Student: The target is Mediator of RNA polymerase II transcription subunit 31, from Ostreococcus: MPTDAPTPPTDAERFELELEFVQALANPAYAHFLAVEGFLDDDRLIQFIHHLQYFERPEYARYVLYPHALAFRRALTSRRFRRAMANPRFARRCAETQRATWARGPGRGARDVDA

The starting nanobody, numbered sequentially along its chain, is: QVQLQESGGGLVQAGGSLRLSCAASGTTSNFISAGWYRQAPGKEREFVAAILGRIFTLYADSVKGRFTISRDNAKNTVYLQMNSLKPEDTAVYYCAVIGLDRDGGYLRLYWGQGTQVTVSS

Here is the predicted structure of the unmutated complex.
């Protein structure tokens, strides 16, 4: 039954919001903020991150603009990775890889402030 | 540069309701996440509510069930609906947002100036 997993108009709006969020999670500065503020210790958010694994299925992965987002979401399911994200040096290393990707995007000379 | 303007505070009797608004200007991008914090006189600023992305909401235990955070991306505005207000909710309420700056590509945390909420018994 692959055709229409989130397909009522209300579900379509929810799909778009979840797609936006899974891609936002791939921003290391944002993930660092979530870690420092304790959000990555909240089981409700962790369960939601697990829910977003459906984007790894081919029928949904095709909508993900940043392929590294799926790998980053998967990494966030690891407690060790979430603890590491609270470390600003670790988050900065992630962000340096991300800056190379963003430099090819619409922003010119973009940089993360602390990540 | 992003500028935040809170509104909707005021004086209300216990049990009453208020709706706070926080309008963001100076950016063409939607903010990634938004939140509300509050500070009573002589106390540290404390977390009230957050909306992560446009879909995932979190609340401090002291306000869960009474407060609702939401956002309207077309207006670049975040809201806090506060019901069943108690005197201990009295504080200055600050909006905070995380978004890309105008030059794009890096995250900034922005704070509003605050709006006073006073709940009388």
């Amino acid at each position: 039954m692959p055709t229409d997993a989130p397909t009522p108009p209300t579900d379509a709006e929810r799909f778009e919001l979840e797609l936006e969020f899974v891609q936002a999670l791939a921003n290391p500065a944002y993930a660092h903020f979530l870690a420092v503020e304790g959000f990555l210790d909240d089981d409700r958010l962790i369960q939601f991150i697990h829910h977003l694994q459906y984007f790894e299925r081919p029928e949904y992965a095709r909508y993900v603009l940043y392929p590294h987002a799926l790998a980053f979401r998967r990494a966030l399911t690891s407690r060790r990775f979430r603890r590491a994200m609270a470390n600003p040096r670790f988050a900065r290393r992630c962000a340096e890889t991300q800056r190379a990707t963003w430099a090819r995007g619409p922003g010119r000379g973009a940089r993360d402030v602390d990540a | 540069q992003v500028q935040l303007q809170e509104s909707g505070g005021g004086l209300v009797q216990a049990g009453g309701s208020l709706r706070l608004s926080c309008a963001a200007s100076g950016t063409t991008s939607n903010f990634i996440s938004a939140g509300w914090y509050r500070q009573a006189p002589g106390k540290e600023r404390e977390f009230v509510a957050a909306i992560l992305g446009r879909i995932f909401t979190l609340y401090a235990d002291s306000v869960k069930g009474r407060f609702t955070i939401s956002r309207d991306n077309a207006k670049n505005t975040v809201y806090l609906q506060m019901n069943s207000l108690k005197p201990e909710d009295t504080a200055v309420y600050y909006c905070a947002v995380i978004g890309l700056d105008r030059d794009g590509g890096y995250l900034r945390l922005y704070w509003g100036q605050g709006t006073q909420v006073t709940v009388s018994s």

Tutor: Every structure and effect here is computed from a prediction of the interface, not measured.

Student: The first candidate is p.Tyr106Arg, at a binder CDR3 residue with no steady target contact. What does it do to the interaction?

Tutor: It tightens the predicted interaction and becomes the parent, the design that further changes build on. Arg106 makes no steady contact either, but the pose shifts and binder Asn83 gains a hydrogen bond to target Asp4. Any benefit is probably indirect.

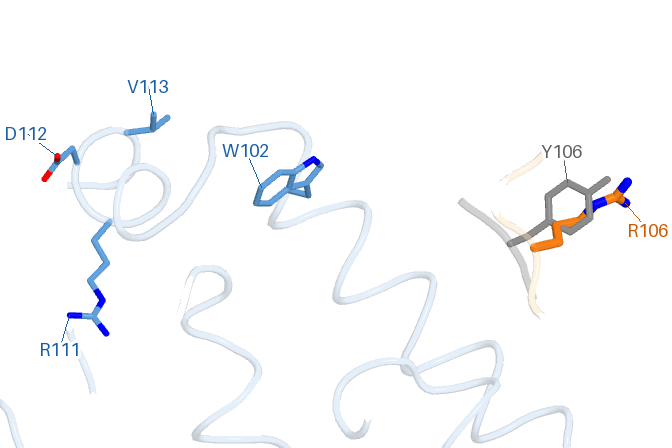
The p.Tyr106Arg site near target Trp102, Arg111, Asp112 and Val113, with the old side chain gray, the new one orange and target residues blue. Dashes in these pictures mark polar contacts in a single prediction; the text counts only contacts that most of the models share.

Student: In CDR2, Gly53 grazes target Phe21 and Tyr30, and Leu58 rests against target Phe39 and Arg44. Would p.Gly53Pro + p.Leu58Pro impair recognition?

Tutor: Yes, predicted recognition is severely impaired, and no reliable pose emerges. Proline restricts the backbone and removes its hydrogen-bond donor, so either change could distort this contact-rich segment.

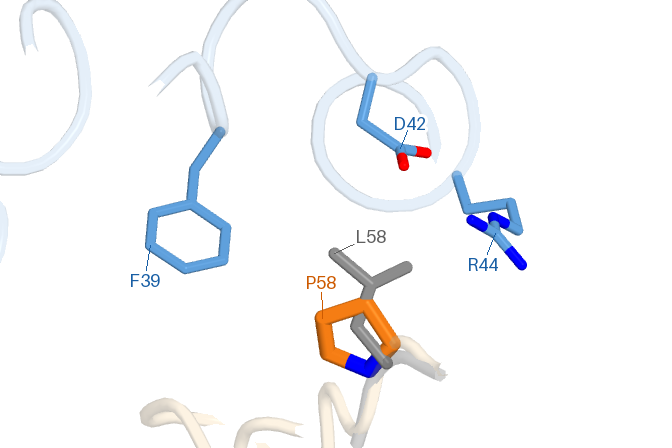
The p.Leu58Pro change on the parent's pose, with target Phe39, Asp42 and Arg44.

Student: Gly105 in CDR3 has no lasting target contact. Is p.Gly105Asn a poorer binder than the parent?

Tutor: Yes, it is predicted to be far poorer, with no dependable placement. The contacts don't explain this. Perhaps the loop needs a backbone shape that glycine adopts most easily.

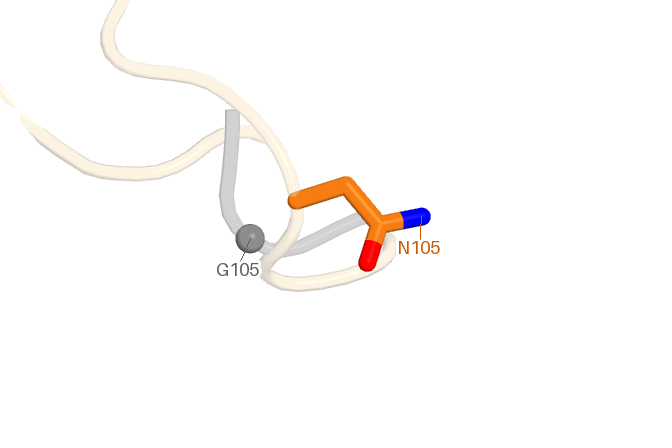
The p.Gly105Asn change on the parent's pose, with no target residue close enough to draw.

Student: Also in CDR3, Ile98 packs against target Phe33, and Leu100 brushes target Asn27. What does p.Ile98Leu + p.Leu100Gln do?

Tutor: It strengthens the modelled interaction, and both changes carry forward. Leu98 reaches target Tyr30 as well as Phe33, while Gln100 has no steady contact. Binder Ile55 picks up target Phe21, binder Leu109 picks up Phe33, and the Asn83 hydrogen bond disappears. Fuller hydrophobic packing against the aromatic rings is a plausible reason, though neither change can take the credit alone.

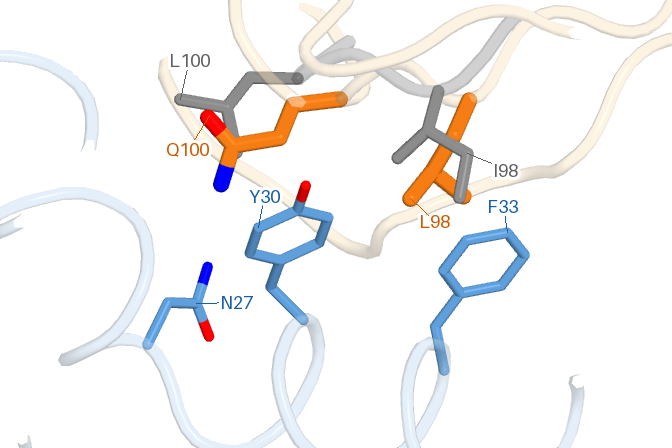
The p.Ile98Leu + p.Leu100Gln changes, with target Asn27, Tyr30 and Phe33.

Student: Ser29 and Asn30 in CDR1 and Arg102 in CDR3 all lack steady contacts. Suppose I say p.Ser29Phe + p.Asn30Arg + p.Arg102Leu would impair recognition. True?

Tutor: True, predicted recognition suffers badly, and the pose becomes uncertain. No lost side-chain contact accounts for it. The larger CDR1 residues might alter that loop's shape, but this candidate cannot separate the three changes.

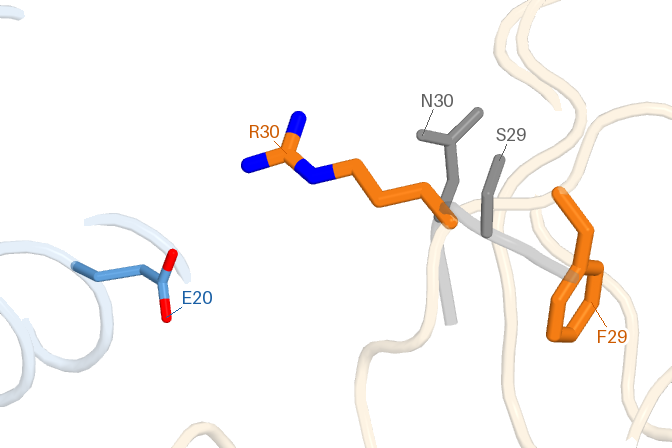
The p.Ser29Phe and p.Asn30Arg changes on the parent's pose, with target Glu20.

Student: Ile32 in CDR1 touches target Tyr30, Ile55 in CDR2 touches target Arg14, Leu17, Phe21 and Phe48, and Gln100 holds no contact. Does p.Ile32Val + p.Ile55Glu + p.Gln100Ile bind more poorly than the parent?

Tutor: Yes, much more poorly in the prediction, which settles on no convincing pose. My main suspect is Glu55, since burying a charge among leucine and phenylalanine side chains is costly, even with an arginine nearby. The other changes may contribute.

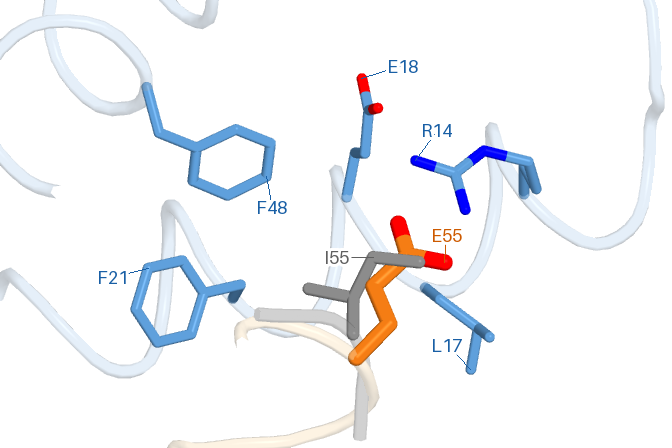
The p.Ile55Glu change on the parent's pose, with target Arg14, Leu17, Glu18, Phe21 and Phe48.

Student: Thr28 in CDR1 makes no steady contact. How does p.Thr28Ser affect the interaction?

Tutor: The predicted interaction holds, and the parent stays. Ser28 makes no contact either, so the missing methyl group seems to matter little.

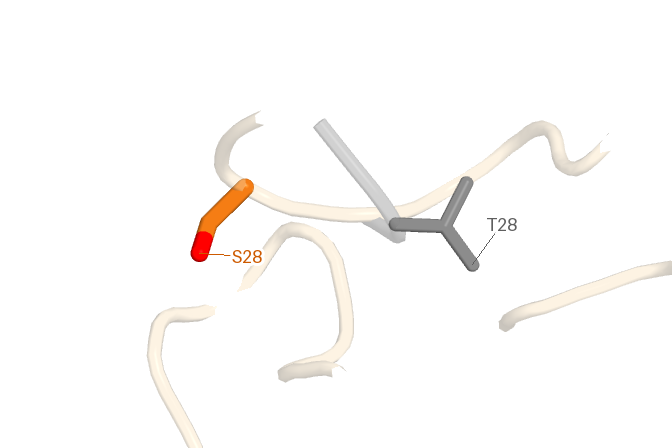
The p.Thr28Ser change, with the parent laid onto the new pose and no target residue close enough to draw.

Student: Leu52 in CDR2 nestles among target Phe21, Leu34, Phe39 and Leu45, and Leu107 in CDR3 lies against target Ala29 and Tyr30. Would p.Leu52Phe + p.Leu107Gly impair recognition?

Tutor: Yes, computed recognition falls sharply, leaving no trustworthy pose. Phenylalanine is hydrophobic but may fit poorly where leucine sits, and glycine removes a packing side chain altogether. Either could be responsible.

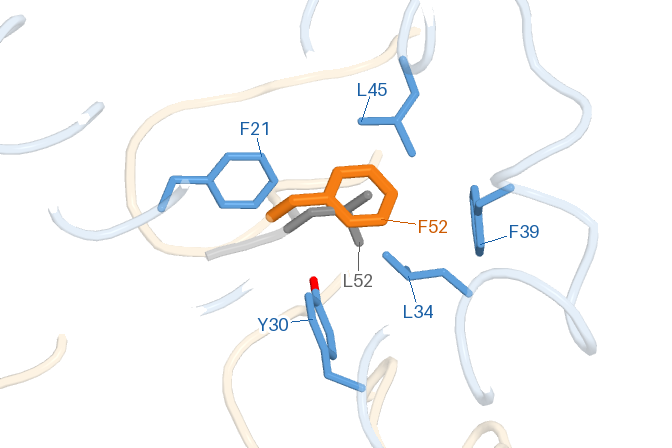
The p.Leu52Phe change, with target Phe21, Tyr30, Leu34, Phe39 and Leu45.

Student: Ile32 touches target Tyr30. In CDR2, Phe56 packs against target Arg44, Leu45 and Phe48, and Tyr59 hydrogen-bonds to Arg44 through the backbone. Is p.Ile32Asn + p.Phe56Asn + p.Tyr59Phe a poorer binder than the parent?

Tutor: Yes, a far poorer one by prediction, with no reliable pose. Two hydrophobic contact residues become small and polar, which probably sacrifices their packing. Phe59 seems a less likely cause, since a backbone bond doesn't need tyrosine's hydroxyl.

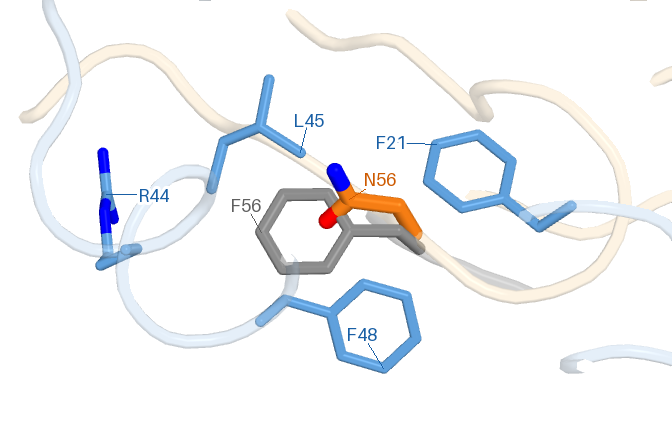
The p.Phe56Asn change on the parent's pose, with target Phe21, Arg44, Leu45 and Phe48.

Student: Thr28 and Phe31 in CDR1 and Asp103 in CDR3 have no steady contacts. What does p.Thr28Ser + p.Phe31Ile + p.Asp103Gly do to the interaction?

Tutor: It tightens the predicted interaction, making this the new parent. None of the new residues touches the target steadily, so contacts offer no explanation. Since p.Thr28Ser alone is neutral, the other two changes may matter more, perhaps through loop shape.

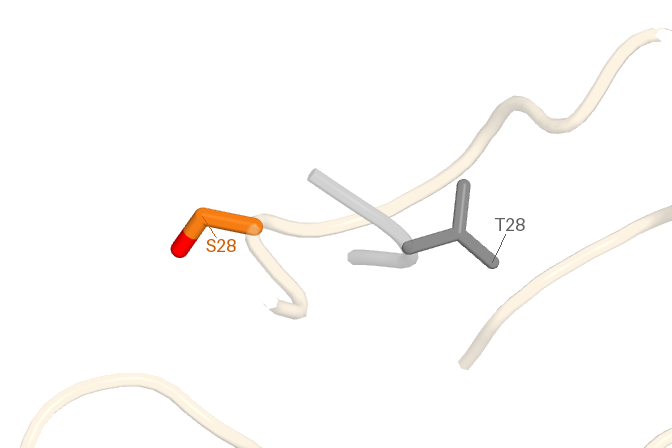
The p.Thr28Ser change, with the earlier binder laid onto the new pose and no target residue close enough to draw.

Student: Ser29 still has no steady contact. Would p.Ser29Phe on its own impair recognition?

Tutor: No, predicted recognition stays level, and the parent is kept. Phe29 finds no target partner. That shifts suspicion in the earlier triple toward p.Asn30Arg, p.Arg102Leu or the combination, although the parent has changed since then.

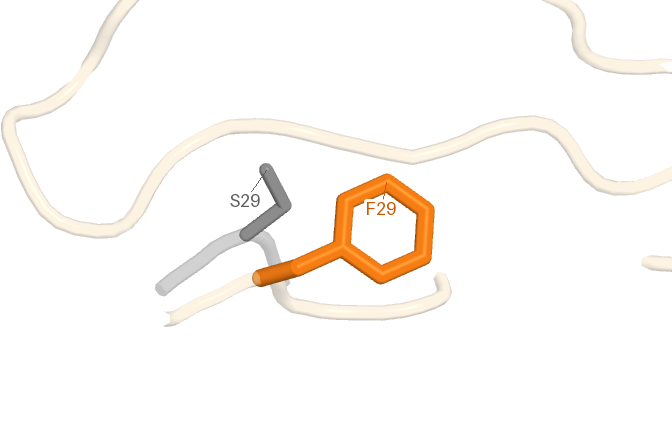
The p.Ser29Phe change, with no target residue close enough to draw.

Student: Leu52 sits among target Phe21, Leu34, Phe39 and Leu45, and Gly53 lightly touches target Phe21 and Tyr30. Is p.Leu52Val + p.Gly53Trp a poorer binder than the parent?

Tutor: Yes, predicted binding is much weaker, and no pose is well supported. Valine may underfill the hydrophobic site, while tryptophan may crowd a spot where glycine already meets the target. Both candidates replacing Gly53 fare badly, but each carries another change.

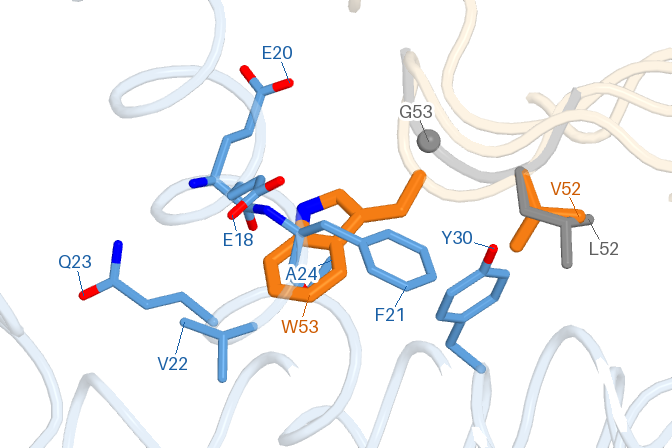
The p.Leu52Val + p.Gly53Trp changes on the parent's pose, with target residues including Glu20, Phe21 and Tyr30.

Student: Gln100 now just skims target Asn27. What is the effect of p.Gln100Glu?

Tutor: Nothing notable; the modelled interaction holds, and Gln100 stays. Glu100 makes no steady contact, so its charge can probably remain in water at the interface's edge.

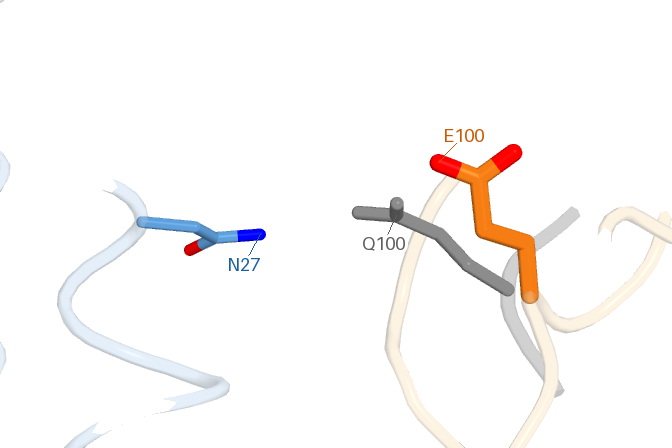
The p.Gln100Glu change, with target Asn27.

Student: Tyr59 now only grazes target Arg44, while Arg102 and Gly104 in CDR3 have no steady contacts. Would p.Tyr59Glu + p.Arg102Leu + p.Gly104Ser impair recognition?

Tutor: No, predicted recognition improves, and all three join the parent. Glu59 makes a backbone hydrogen bond to Arg44, while Leu102 and Ser104 make no steady contacts. That bond may help, but it is not a salt bridge, and Tyr59 forms one in an earlier parent, so glutamate itself can't be credited. Leu102 is tolerated here, leaving p.Asn30Arg the likeliest, though unproven, culprit in the earlier triple.

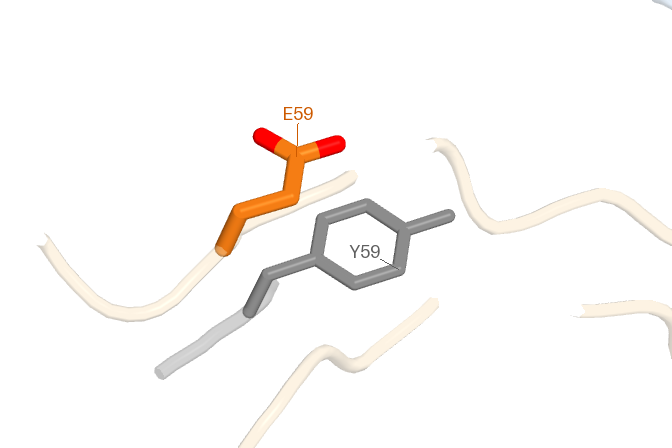
The p.Tyr59Glu change, with no target residue close enough to draw.

Student: Ile32 touches target Tyr30, Leu52 contacts target Phe21, Leu34, Phe39 and Leu45, and Leu107 covers target Ala29 and Tyr30. Does p.Ile32Trp + p.Leu52Pro + p.Leu107Gly bind more poorly than the parent?

Tutor: Yes, it is expected to bind far more poorly, with no credible pose. Three packing positions change together: tryptophan adds bulk, proline constrains CDR2 and glycine removes a side chain. Any of these could spoil the fit.

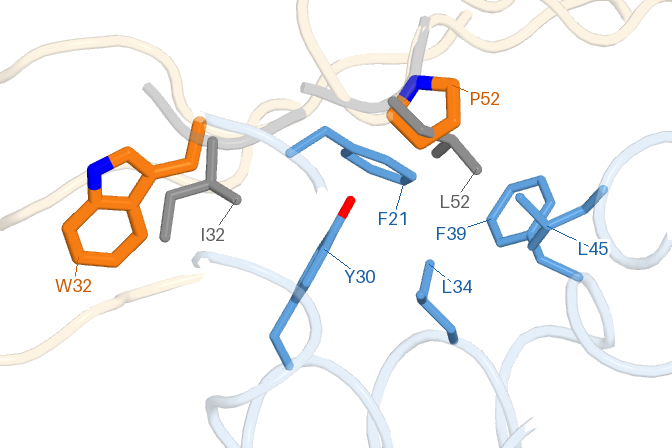
The p.Ile32Trp and p.Leu52Pro changes on the parent's pose, with target Phe21, Tyr30, Leu34, Phe39 and Leu45.

Student: With Ile32 resting against target Tyr30, what does p.Ile32Asp alone do to the interaction?

Tutor: It loosens the predicted interaction, so the parent stays. Asp32 loses the Tyr30 contact, probably because a short, charged side chain covers an aromatic ring poorly. The valine, asparagine and tryptophan candidates fare worse still, but all include other changes.

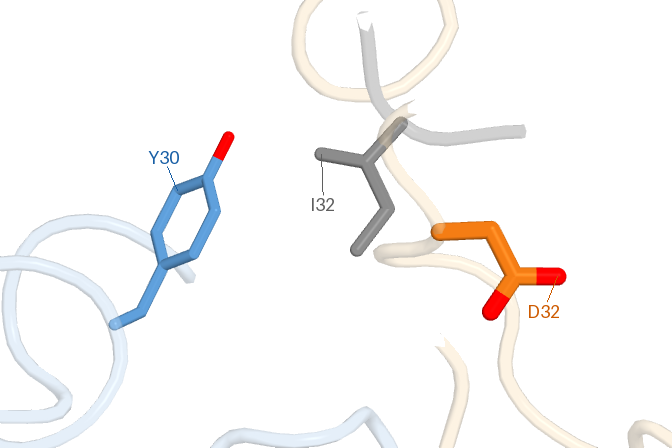
The p.Ile32Asp change, with target Tyr30.

Student: Which design is best overall?

Tutor: The current parent, with p.Thr28Ser + p.Phe31Ile + p.Tyr59Glu + p.Ile98Leu + p.Leu100Gln + p.Arg102Leu + p.Asp103Gly + p.Gly104Ser + p.Tyr106Arg. Its interface is confidently modelled, and it is predicted to bind far better than the start.

Its sequence is: QVQLQESGGGLVQAGGSLRLSCAASGTSSNIISAGWYRQAPGKEREFVAAILGRIFTLEADSVKGRFTISRDNAKNTVYLQMNSLKPEDTAVYYCAVLGQDLGSGRLRLYWGQGTQVTVSS

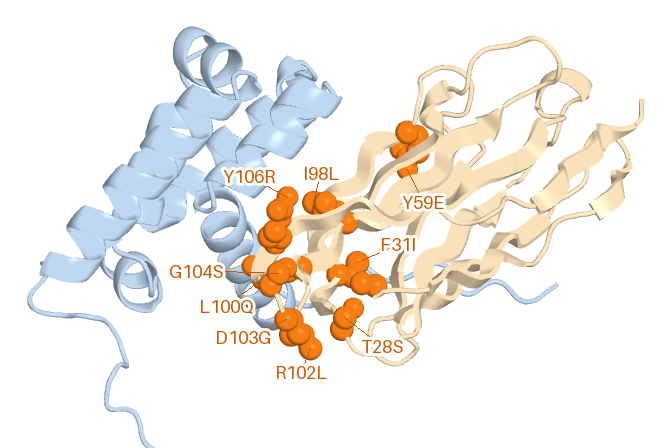
The final complex, with the target pale blue, the binder pale orange and side chains that differ from the start as orange spheres.

Student: What does this target want from a binder?

Tutor: The predictions favor hydrophobic side chains fitted to its helical surface. In CDR2, Leu52 sits among target Phe21, Leu34, Phe39 and Leu45, Ile55 meets Leu17, Phe21 and Phe48, and Phe56 meets Arg44, Leu45 and Phe48. Binder Phe47, Ala50 and Leu58 surround target Phe39. Aliphatic side chains at binder positions 32, 98, 107 and 109 cover the patch formed by target Ala29, Tyr30 and Phe33.

Polar contacts complete the site: binder Ser33 hydrogen-bonds to target Tyr30, binder Arg54 forms a salt bridge with target Glu20, and binder position 59 makes a backbone bond to target Arg44. Binder Lys64 remains near that arginine, a possible repulsion that no candidate tests.

The predictions favor keeping Gly105 and avoiding aspartate at 32. Less certainly, since the changes come in groups, they disfavor polar residues at 55 and 56, prolines in CDR2, resizing Leu52 or Gly53, and stripping Leu107. Peripheral positions such as 28, 29 and 100 allow some variety, but even loop residues that never touch the target can matter, in either direction.